Side-chain substitutions in a minibinder against V-type ATP synthase subunit F

The site on bacterial V-type ATP synthase subunit F poses a problem of mixed chemistry. Its strands and helices present aromatic and aliphatic side chains, interspersed with hydroxyl groups and bordered by loops with exposed backbone. A binder has to cover the nonpolar surface while compensating any polar group that it deprives of water.

The target sequence: MYNIAMIGNRDSIIGFKLLGISIFPVSKKEETIEILNKIVKEKYAAVFITEEIAIQIFEKIEELQKNSLLSFTIIPNKFEKKNLGLKILEKNIEKAIGTDILFRKEEE

The starting design, a helical minibinder of 87 residues: SYKDEVNALLLSIRLFAKGARVEKDIAASSGDSKEAEEAKEKLQYLIEVAGQAIVNLYNKILESGIDVEENMKRLAEVVKEAAEEIA

Predicted starting complex, target first:
Amino acid sequence: MYNIAMIGNRDSIIGFKLLGISIFPVSKKEETIEILNKIVKEKYAAVFITEEIAIQIFEKIEELQKNSLLSFTIIPNKFEKKNLGLKILEKNIEKAIGTDILFRKEEE
Amino acid sequence: SYKDEVNALLLSIRLFAKGARVEKDIAASSGDSKEAEEAKEKLQYLIEVAGQAIVNLYNKILESGIDVEENMKRLAEVVKEAAEEIA
């Protein structure tokens, strides 16, 4: 099984523990950098980071994406009750994939 | 390795979809309005997280140029499975 890590505020990520995902609750930049250094040394391949944490360490994420075996995915913060998160996701999907590639192929 | 990254992202999408199905079932069947509301919020968040993983993997496959046709078929299959799981 491939190692998946998720980094964010405890309230945002605790539910992913039930899915078998390694969670790393953090709140401060320094704490997050320590966690990333540990993650790089272990057998993780995918790391999910909430927006509010990723902003604090964006330069570190860019460095690791260029020089490591890790794939970073920035995810929305939990407890956003506005449609903004959905609009951003839809826009990113449309920009990157085009709705015809993935969602239209389900018509088979 | 690149293969490990692709496999981990594909697995992540599948796990998020399974979690989303659990929350959908709770929201539909719970007699407790607070439990149902929380499940709907968790369901929506899991769908958003899965979407980000899908976009990231799609871009990663294109940027790598490695086994593009094969990995796009794998991604499409996992996305189809996730949609069926949540439907």

Each candidate carried one substitution in the parent, meaning the best design up to that point, and was ranked against it. All structures and changes in binding described here were predicted by a computational model, and none was observed experimentally.

The first candidate, A53F in the binder's second helix, was predicted to bind more weakly than the starting design. The alanine methyl had rested against target F48, and with phenylalanine the binder could not be placed reliably. The likely reading is that the helix lay too close to F48 to admit a ring.

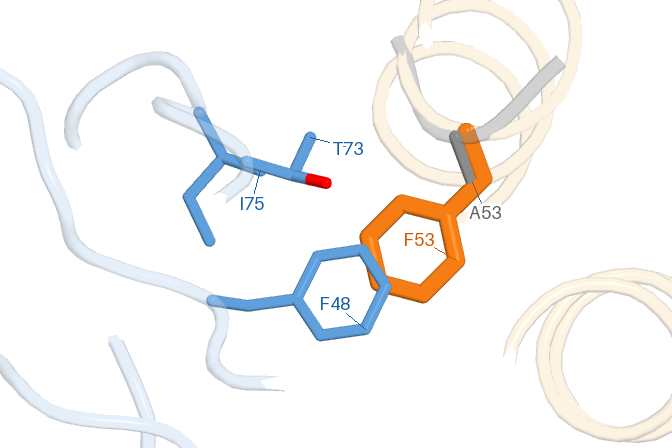
A53F laid onto the parent's pose near target F48, T73 and I75, with the old side chain gray, the new one orange and target residues blue. In every panel, a dashed line is a polar contact in that particular model; a bond that most other predictions lack is treated as absent in the text.

With E5Q, near the start of the first helix, predicted affinity rose sharply. Glutamate had lain against target L69 and S71; glutamine kept both contacts and added a hydrogen bond to the L69 backbone. An amide of nearly the same shape can donate hydrogen bonds and is less costly to desolvate than a carboxylate, which may explain the gain. Elsewhere, binder V79 picked up target L102, and binder N7 stopped packing against target Y2. This candidate became the parent.

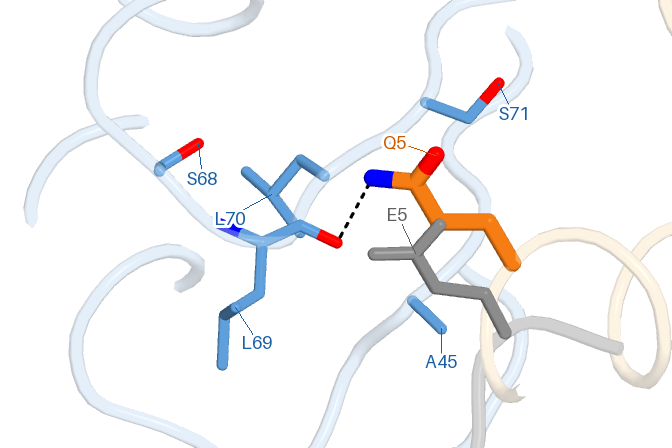
E5Q beside target A45 and the stretch from S68 to S71.

Y45L, in the second helix, was disfavored by the calculation. Tyrosine had spread across target F16, P76, K78 and F79 and hydrogen-bonded to the backbone of P76, whereas leucine reached only F16 and K78. New contacts from binder F16 to target L19 and from binder L75 to target I97 apparently did not make up for the missing ring and hydroxyl, and tyrosine stayed.

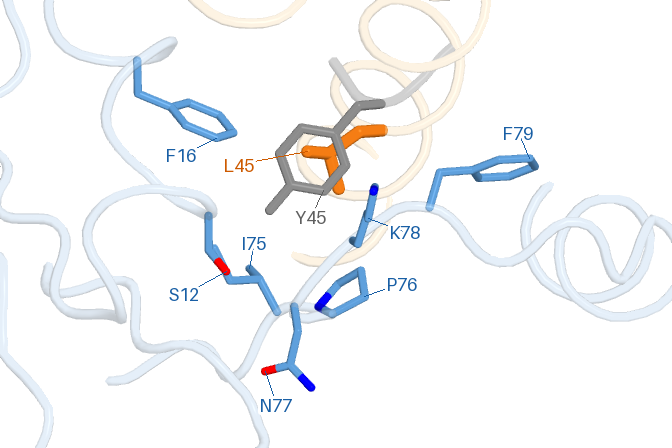
Y45L with target F16 and the loop from P76 to F79.

At the binder's C terminus, A87S raised predicted affinity and was carried forward. Alanine had only grazed target K105, and serine made no persistent contact with the target, so the contacts do not explain this result.

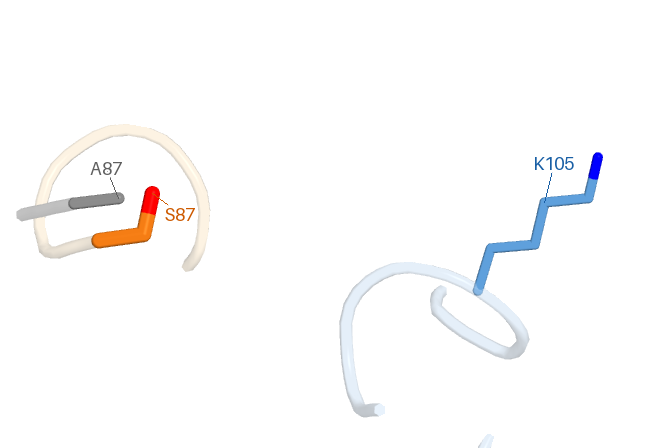
A87S shown with target K105.

The next candidate carried L46E in the second helix, and the modelled interface deteriorated badly. Glutamate still lay against target F16, as leucine had, but the binder shifted and its Y58 lost contact with target A96. A carboxylate pressed against a phenyl ring probably gave up hydration for little in return. The parent kept its leucine.

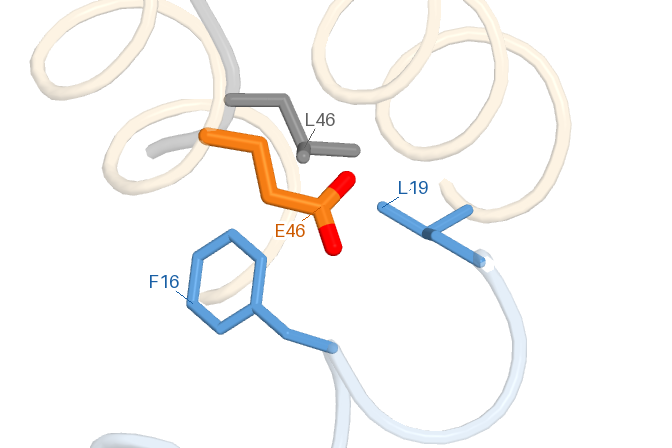
L46E next to target F16 and L19.

L11F, in the first helix, was predicted to bind much more weakly and was set aside. Leucine had nestled against M1 and I4 at the target's N terminus, while the phenylalanine variant had no dependable binding mode. Since both side chains are hydrophobic, the larger size or rigid shape of the ring was the likelier difficulty.

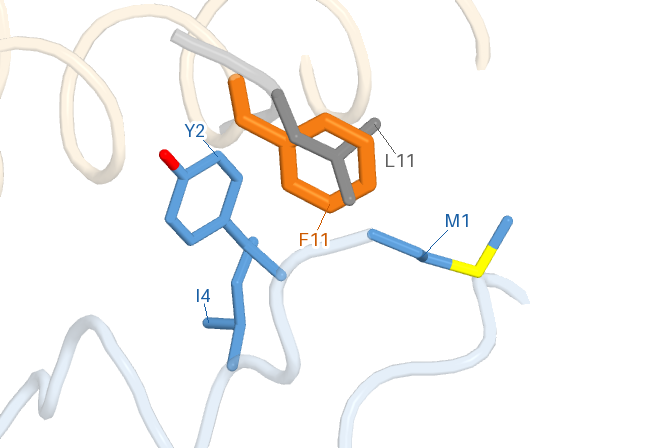
L11F with target M1, Y2 and I4.

I47F, in the second helix, left predicted affinity about where it was. Isoleucine had no lasting partner on the target, and phenylalanine reached target L86 and L89. Extra hydrophobic contact was evidently not enough in itself to improve the design, and the substitution was not kept.

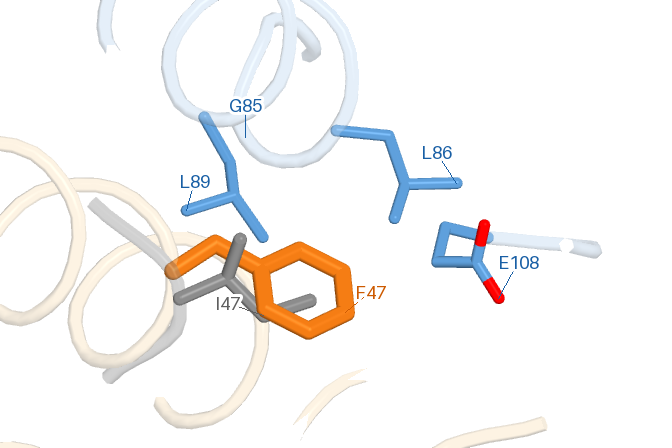
I47F near target G85, L86 and L89.

The calculation strongly disfavored S12K in the first helix. The binder's small serine had sat against target F48, and with lysine no convincing complex emerged. A long, charged side chain would presumably have struggled to find either room or solvation on this nonpolar stretch of strand, so serine remained.

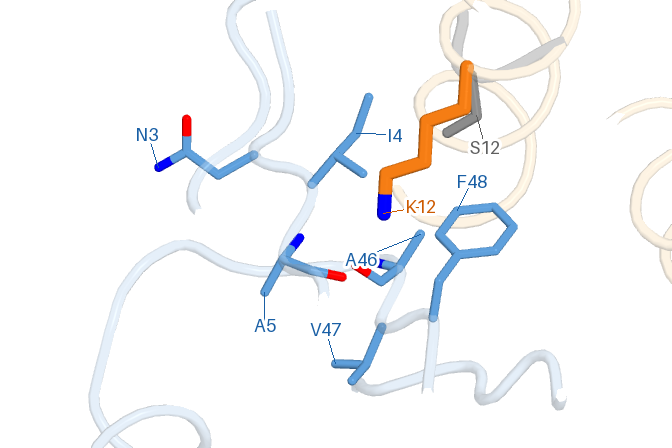
S12K laid onto the parent's pose among target I4, A46, V47 and F48.

Predicted affinity fell with N56H in the second helix, and the parent was unchanged. Asparagine had hydrogen-bonded to target S71 and T73 and to the backbone of F72. Histidine preserved the bonds to S71 and F72 and leaned on F72 and T73, but lost the hydrogen bond to T73. The compact amide seems to have matched the spacing of these polar groups better than the imidazole did.

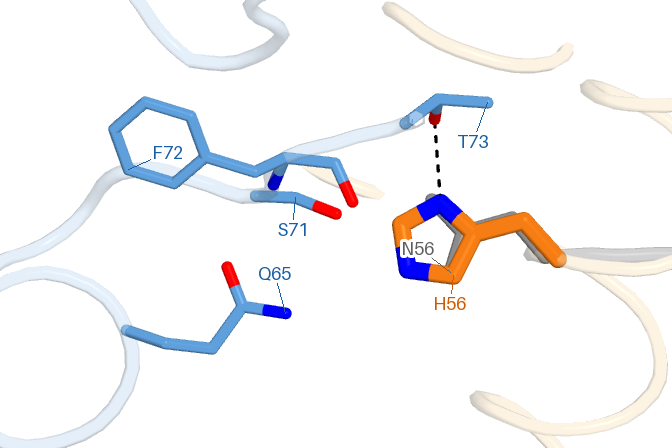
N56H alongside target S71, F72 and T73.

Q5Y returned to the start of the first helix, and predicted affinity was far lower. In the parent, glutamine touched target A45, L69 and S71 and bonded to the L69 backbone; with tyrosine, the binder's placement became uncertain. Taken with the earlier glutamate, this suggested a preference for a slender, neutral hydrogen-bond donor. Glutamine was retained.

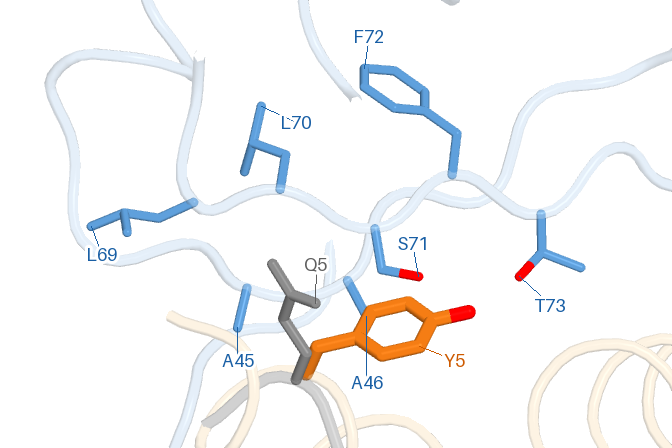
Q5Y laid onto the parent's pose near target A45, L69 and S71.

The candidate with Q52L, in the second helix, was predicted to bind more tightly. Glutamine had merely brushed the target from T73 to P76, whereas leucine settled against I75, although binder N56 gave up its packing against target T73. Trading a loosely engaged amide for hydrocarbon beside an isoleucine plausibly accounted for the gain. The new parent thus held E5Q, A87S and Q52L.

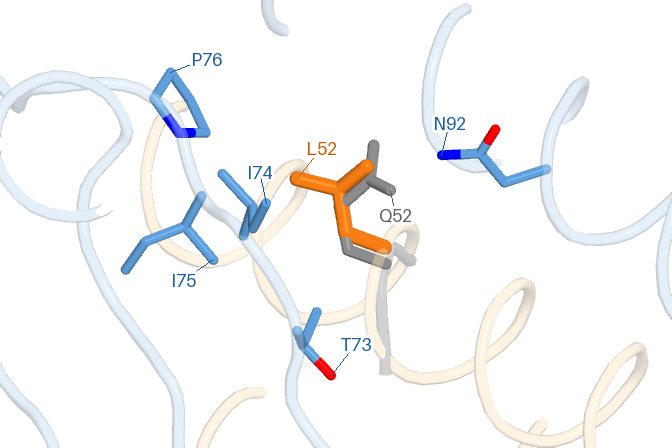
Q52L with target T73, I74, I75 and P76.

The modelled interface improved with K42Q, earlier in the same helix. Lysine had been just within reach of target K78, and glutamine formed a hydrogen bond to it, probably turning an encounter between like charges into a useful pairing. Binder Y45 also gained contact with target S12, and binder V49 with target F48. This substitution joined the parent.

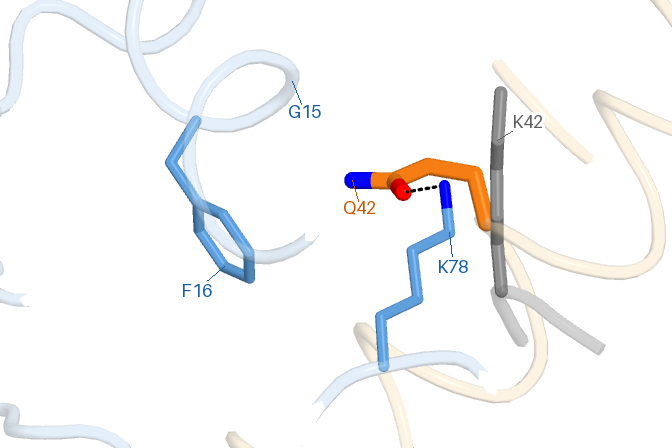
K42Q beside target G15, F16 and K78.

V49F, in the middle of the second helix, lowered predicted affinity steeply and was dropped. Valine had fitted among target F16, F48 and I75. Phenylalanine kept F16 and I75 and reached M6 and P76, but it lost F48 and the binder moved. Although binder A8 gained target A45, the bond from binder Q42 to target K78 disappeared, as did the contact of binder Y45 with target S12. The ring appears to have acted as a wedge, displacing its neighbors to make room for itself.

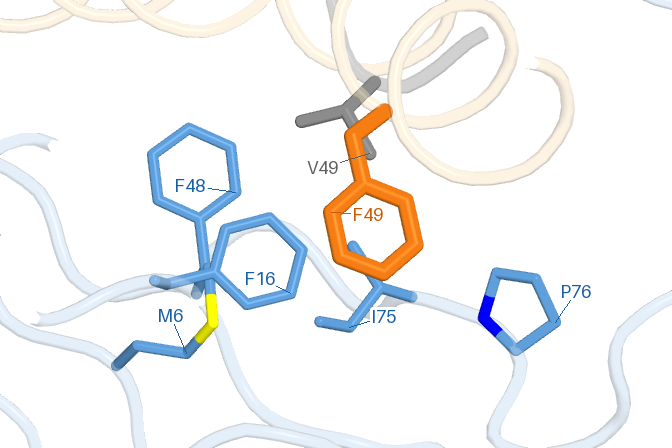
V49F among target M6, F16, F48, I75 and P76.

The calculation was essentially indifferent to I54E in the second helix. Neither isoleucine nor glutamate engaged the target consistently, which may be why a charge was tolerated here. The parent stayed as it was.

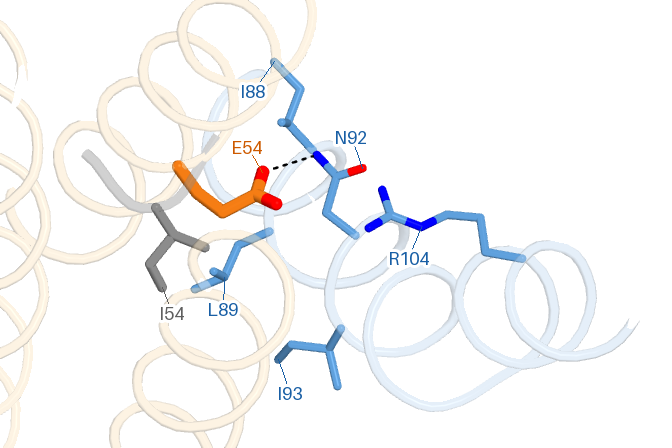
I54E with target L89, N92, I93 and R104.

D67G, in a binder loop, made no appreciable difference to predicted affinity and was not adopted. Neither residue held a contact with the target. The binder did shift, and its Q5 came against target L69 and moved its backbone hydrogen bond from target S68, its partner in this parent, to L69. The glutamine seemed able to use either part of that loop.

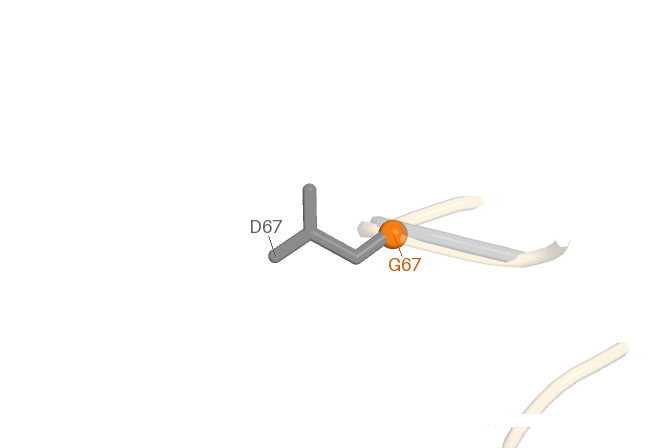
D67G with the old binder laid onto the new pose and no target residue close enough to draw.

With N56Y in the second helix, the binder was predicted to bind far more weakly. Asparagine's hydrogen bonds to target T73 and the F72 backbone were lost, and tyrosine only skimmed those residues. In the altered pose, binder L52 reached target P76, but binder V49 came away from target F48. Together with the histidine result, this suggested that larger rings fitted the polar site progressively less well, and asparagine was kept.

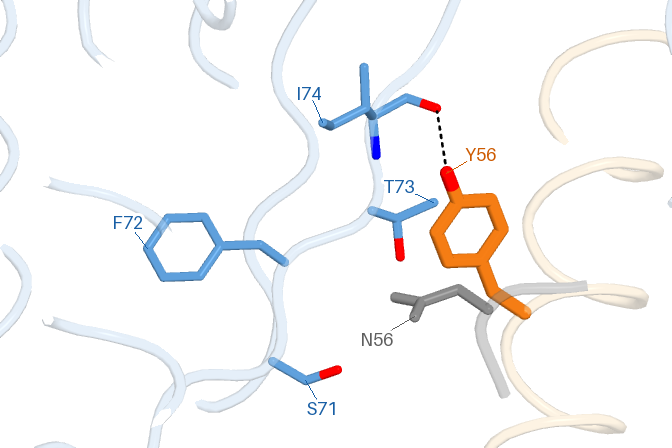
N56Y against the target strand from S71 to I74.

Predicted affinity held roughly level with F16I in the binder's first helix. Phenylalanine had contacted target M6, F16, I21 and F48, while isoleucine touched only target F16, and binder L15 also lost target I21. The contacts do not explain why so much packing could be given up so cheaply. With no gain from the change, phenylalanine remained.

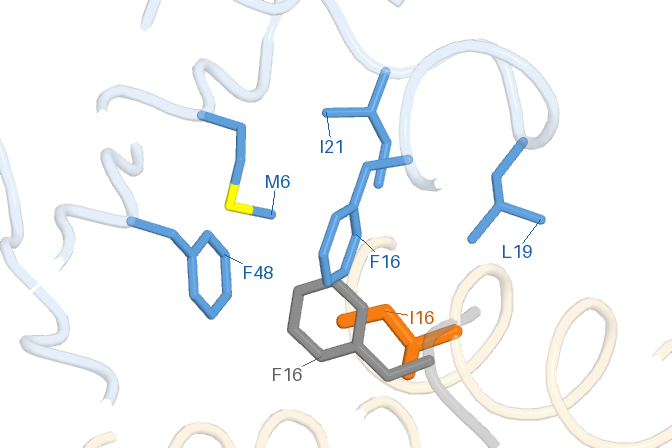
Binder F16I facing target M6, F16, L19, I21 and F48.

I54M, in the second helix, was neither favored nor disfavored by the calculation and was not carried forward. Like isoleucine and glutamate, methionine found no stable contact with the target, consistent with a position that contributed little to the interface.

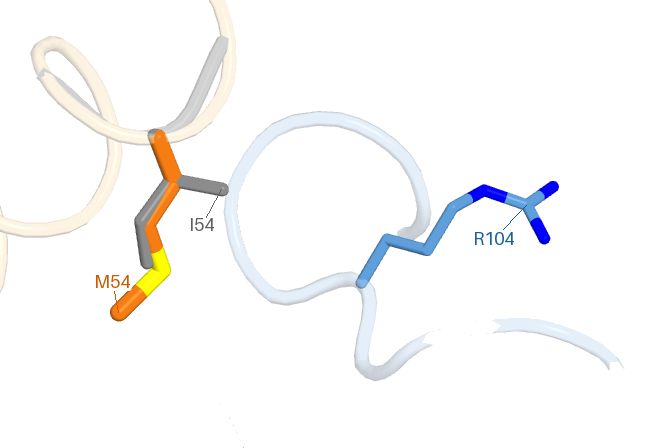
I54M near target R104, with the old binder laid onto the new pose.

For S12L in the first helix, predicted affinity was much lower than the parent's. Serine had been tucked against target F48, and the leucine variant could not be positioned with confidence. Because an uncharged, hydrophobic side chain fared poorly just as lysine had, lack of space was the simplest inference for both.

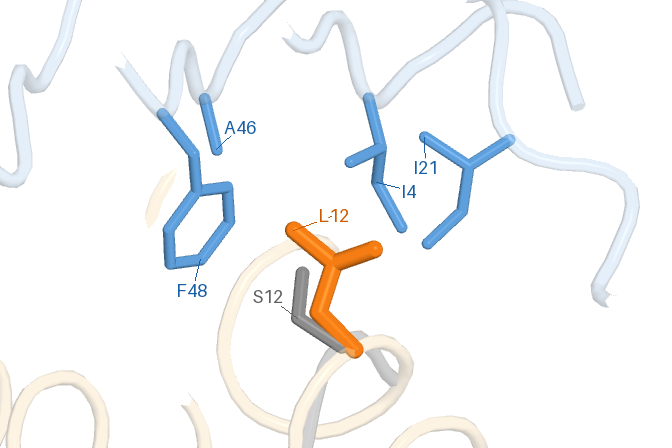
S12L laid onto the parent's pose beside target I4, I21, A46 and F48.

The best design of the series combined E5Q, K42Q, Q52L and A87S. It was predicted to bind far more tightly than the starting design, and its interface was modelled with confidence.

Its sequence: SYKDQVNALLLSIRLFAKGARVEKDIAASSGDSKEAEEAKEQLQYLIEVAGLAIVNLYNKILESGIDVEENMKRLAEVVKEAAEEIS

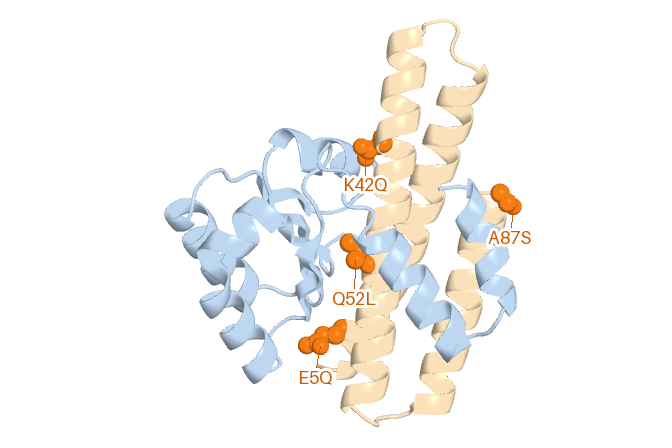
The whole final complex, with the target pale blue, the binder pale orange and the side chains that differ from the start as orange spheres.

For this target, the predictions favored two helices presenting closely fitted side chains to the hydrophobic surface around target F16, F48 and I75. On the binder, that meant small residues at positions 12 and 53, a compact valine at 49, and leucines at 46 and 52, with another leucine at 11 covering the target's N terminus. Binder F16 made broad contact with the central patch, although isoleucine served about as well. Around this core, the calculation preferred neutral hydrogen-bonding groups on the binder: Q5 at the backbone of target S68 or L69, Q42 at target K78, N56 at target F72 and T73, and Y45, which both covered target F16 and bonded to the backbone of target P76.

The predictions argued against larger side chains at binder positions 5, 11, 12, 49, 53 and 56, against a carboxylate at 5 or 46, and against a lysine facing target K78. The substitutions tried at binder positions 47, 54 and 67 mattered little, and serine at 87 was favored for no evident structural reason. Across the interface, predicted affinity followed the match in size and polarity more closely than the amount of target surface a side chain could reach.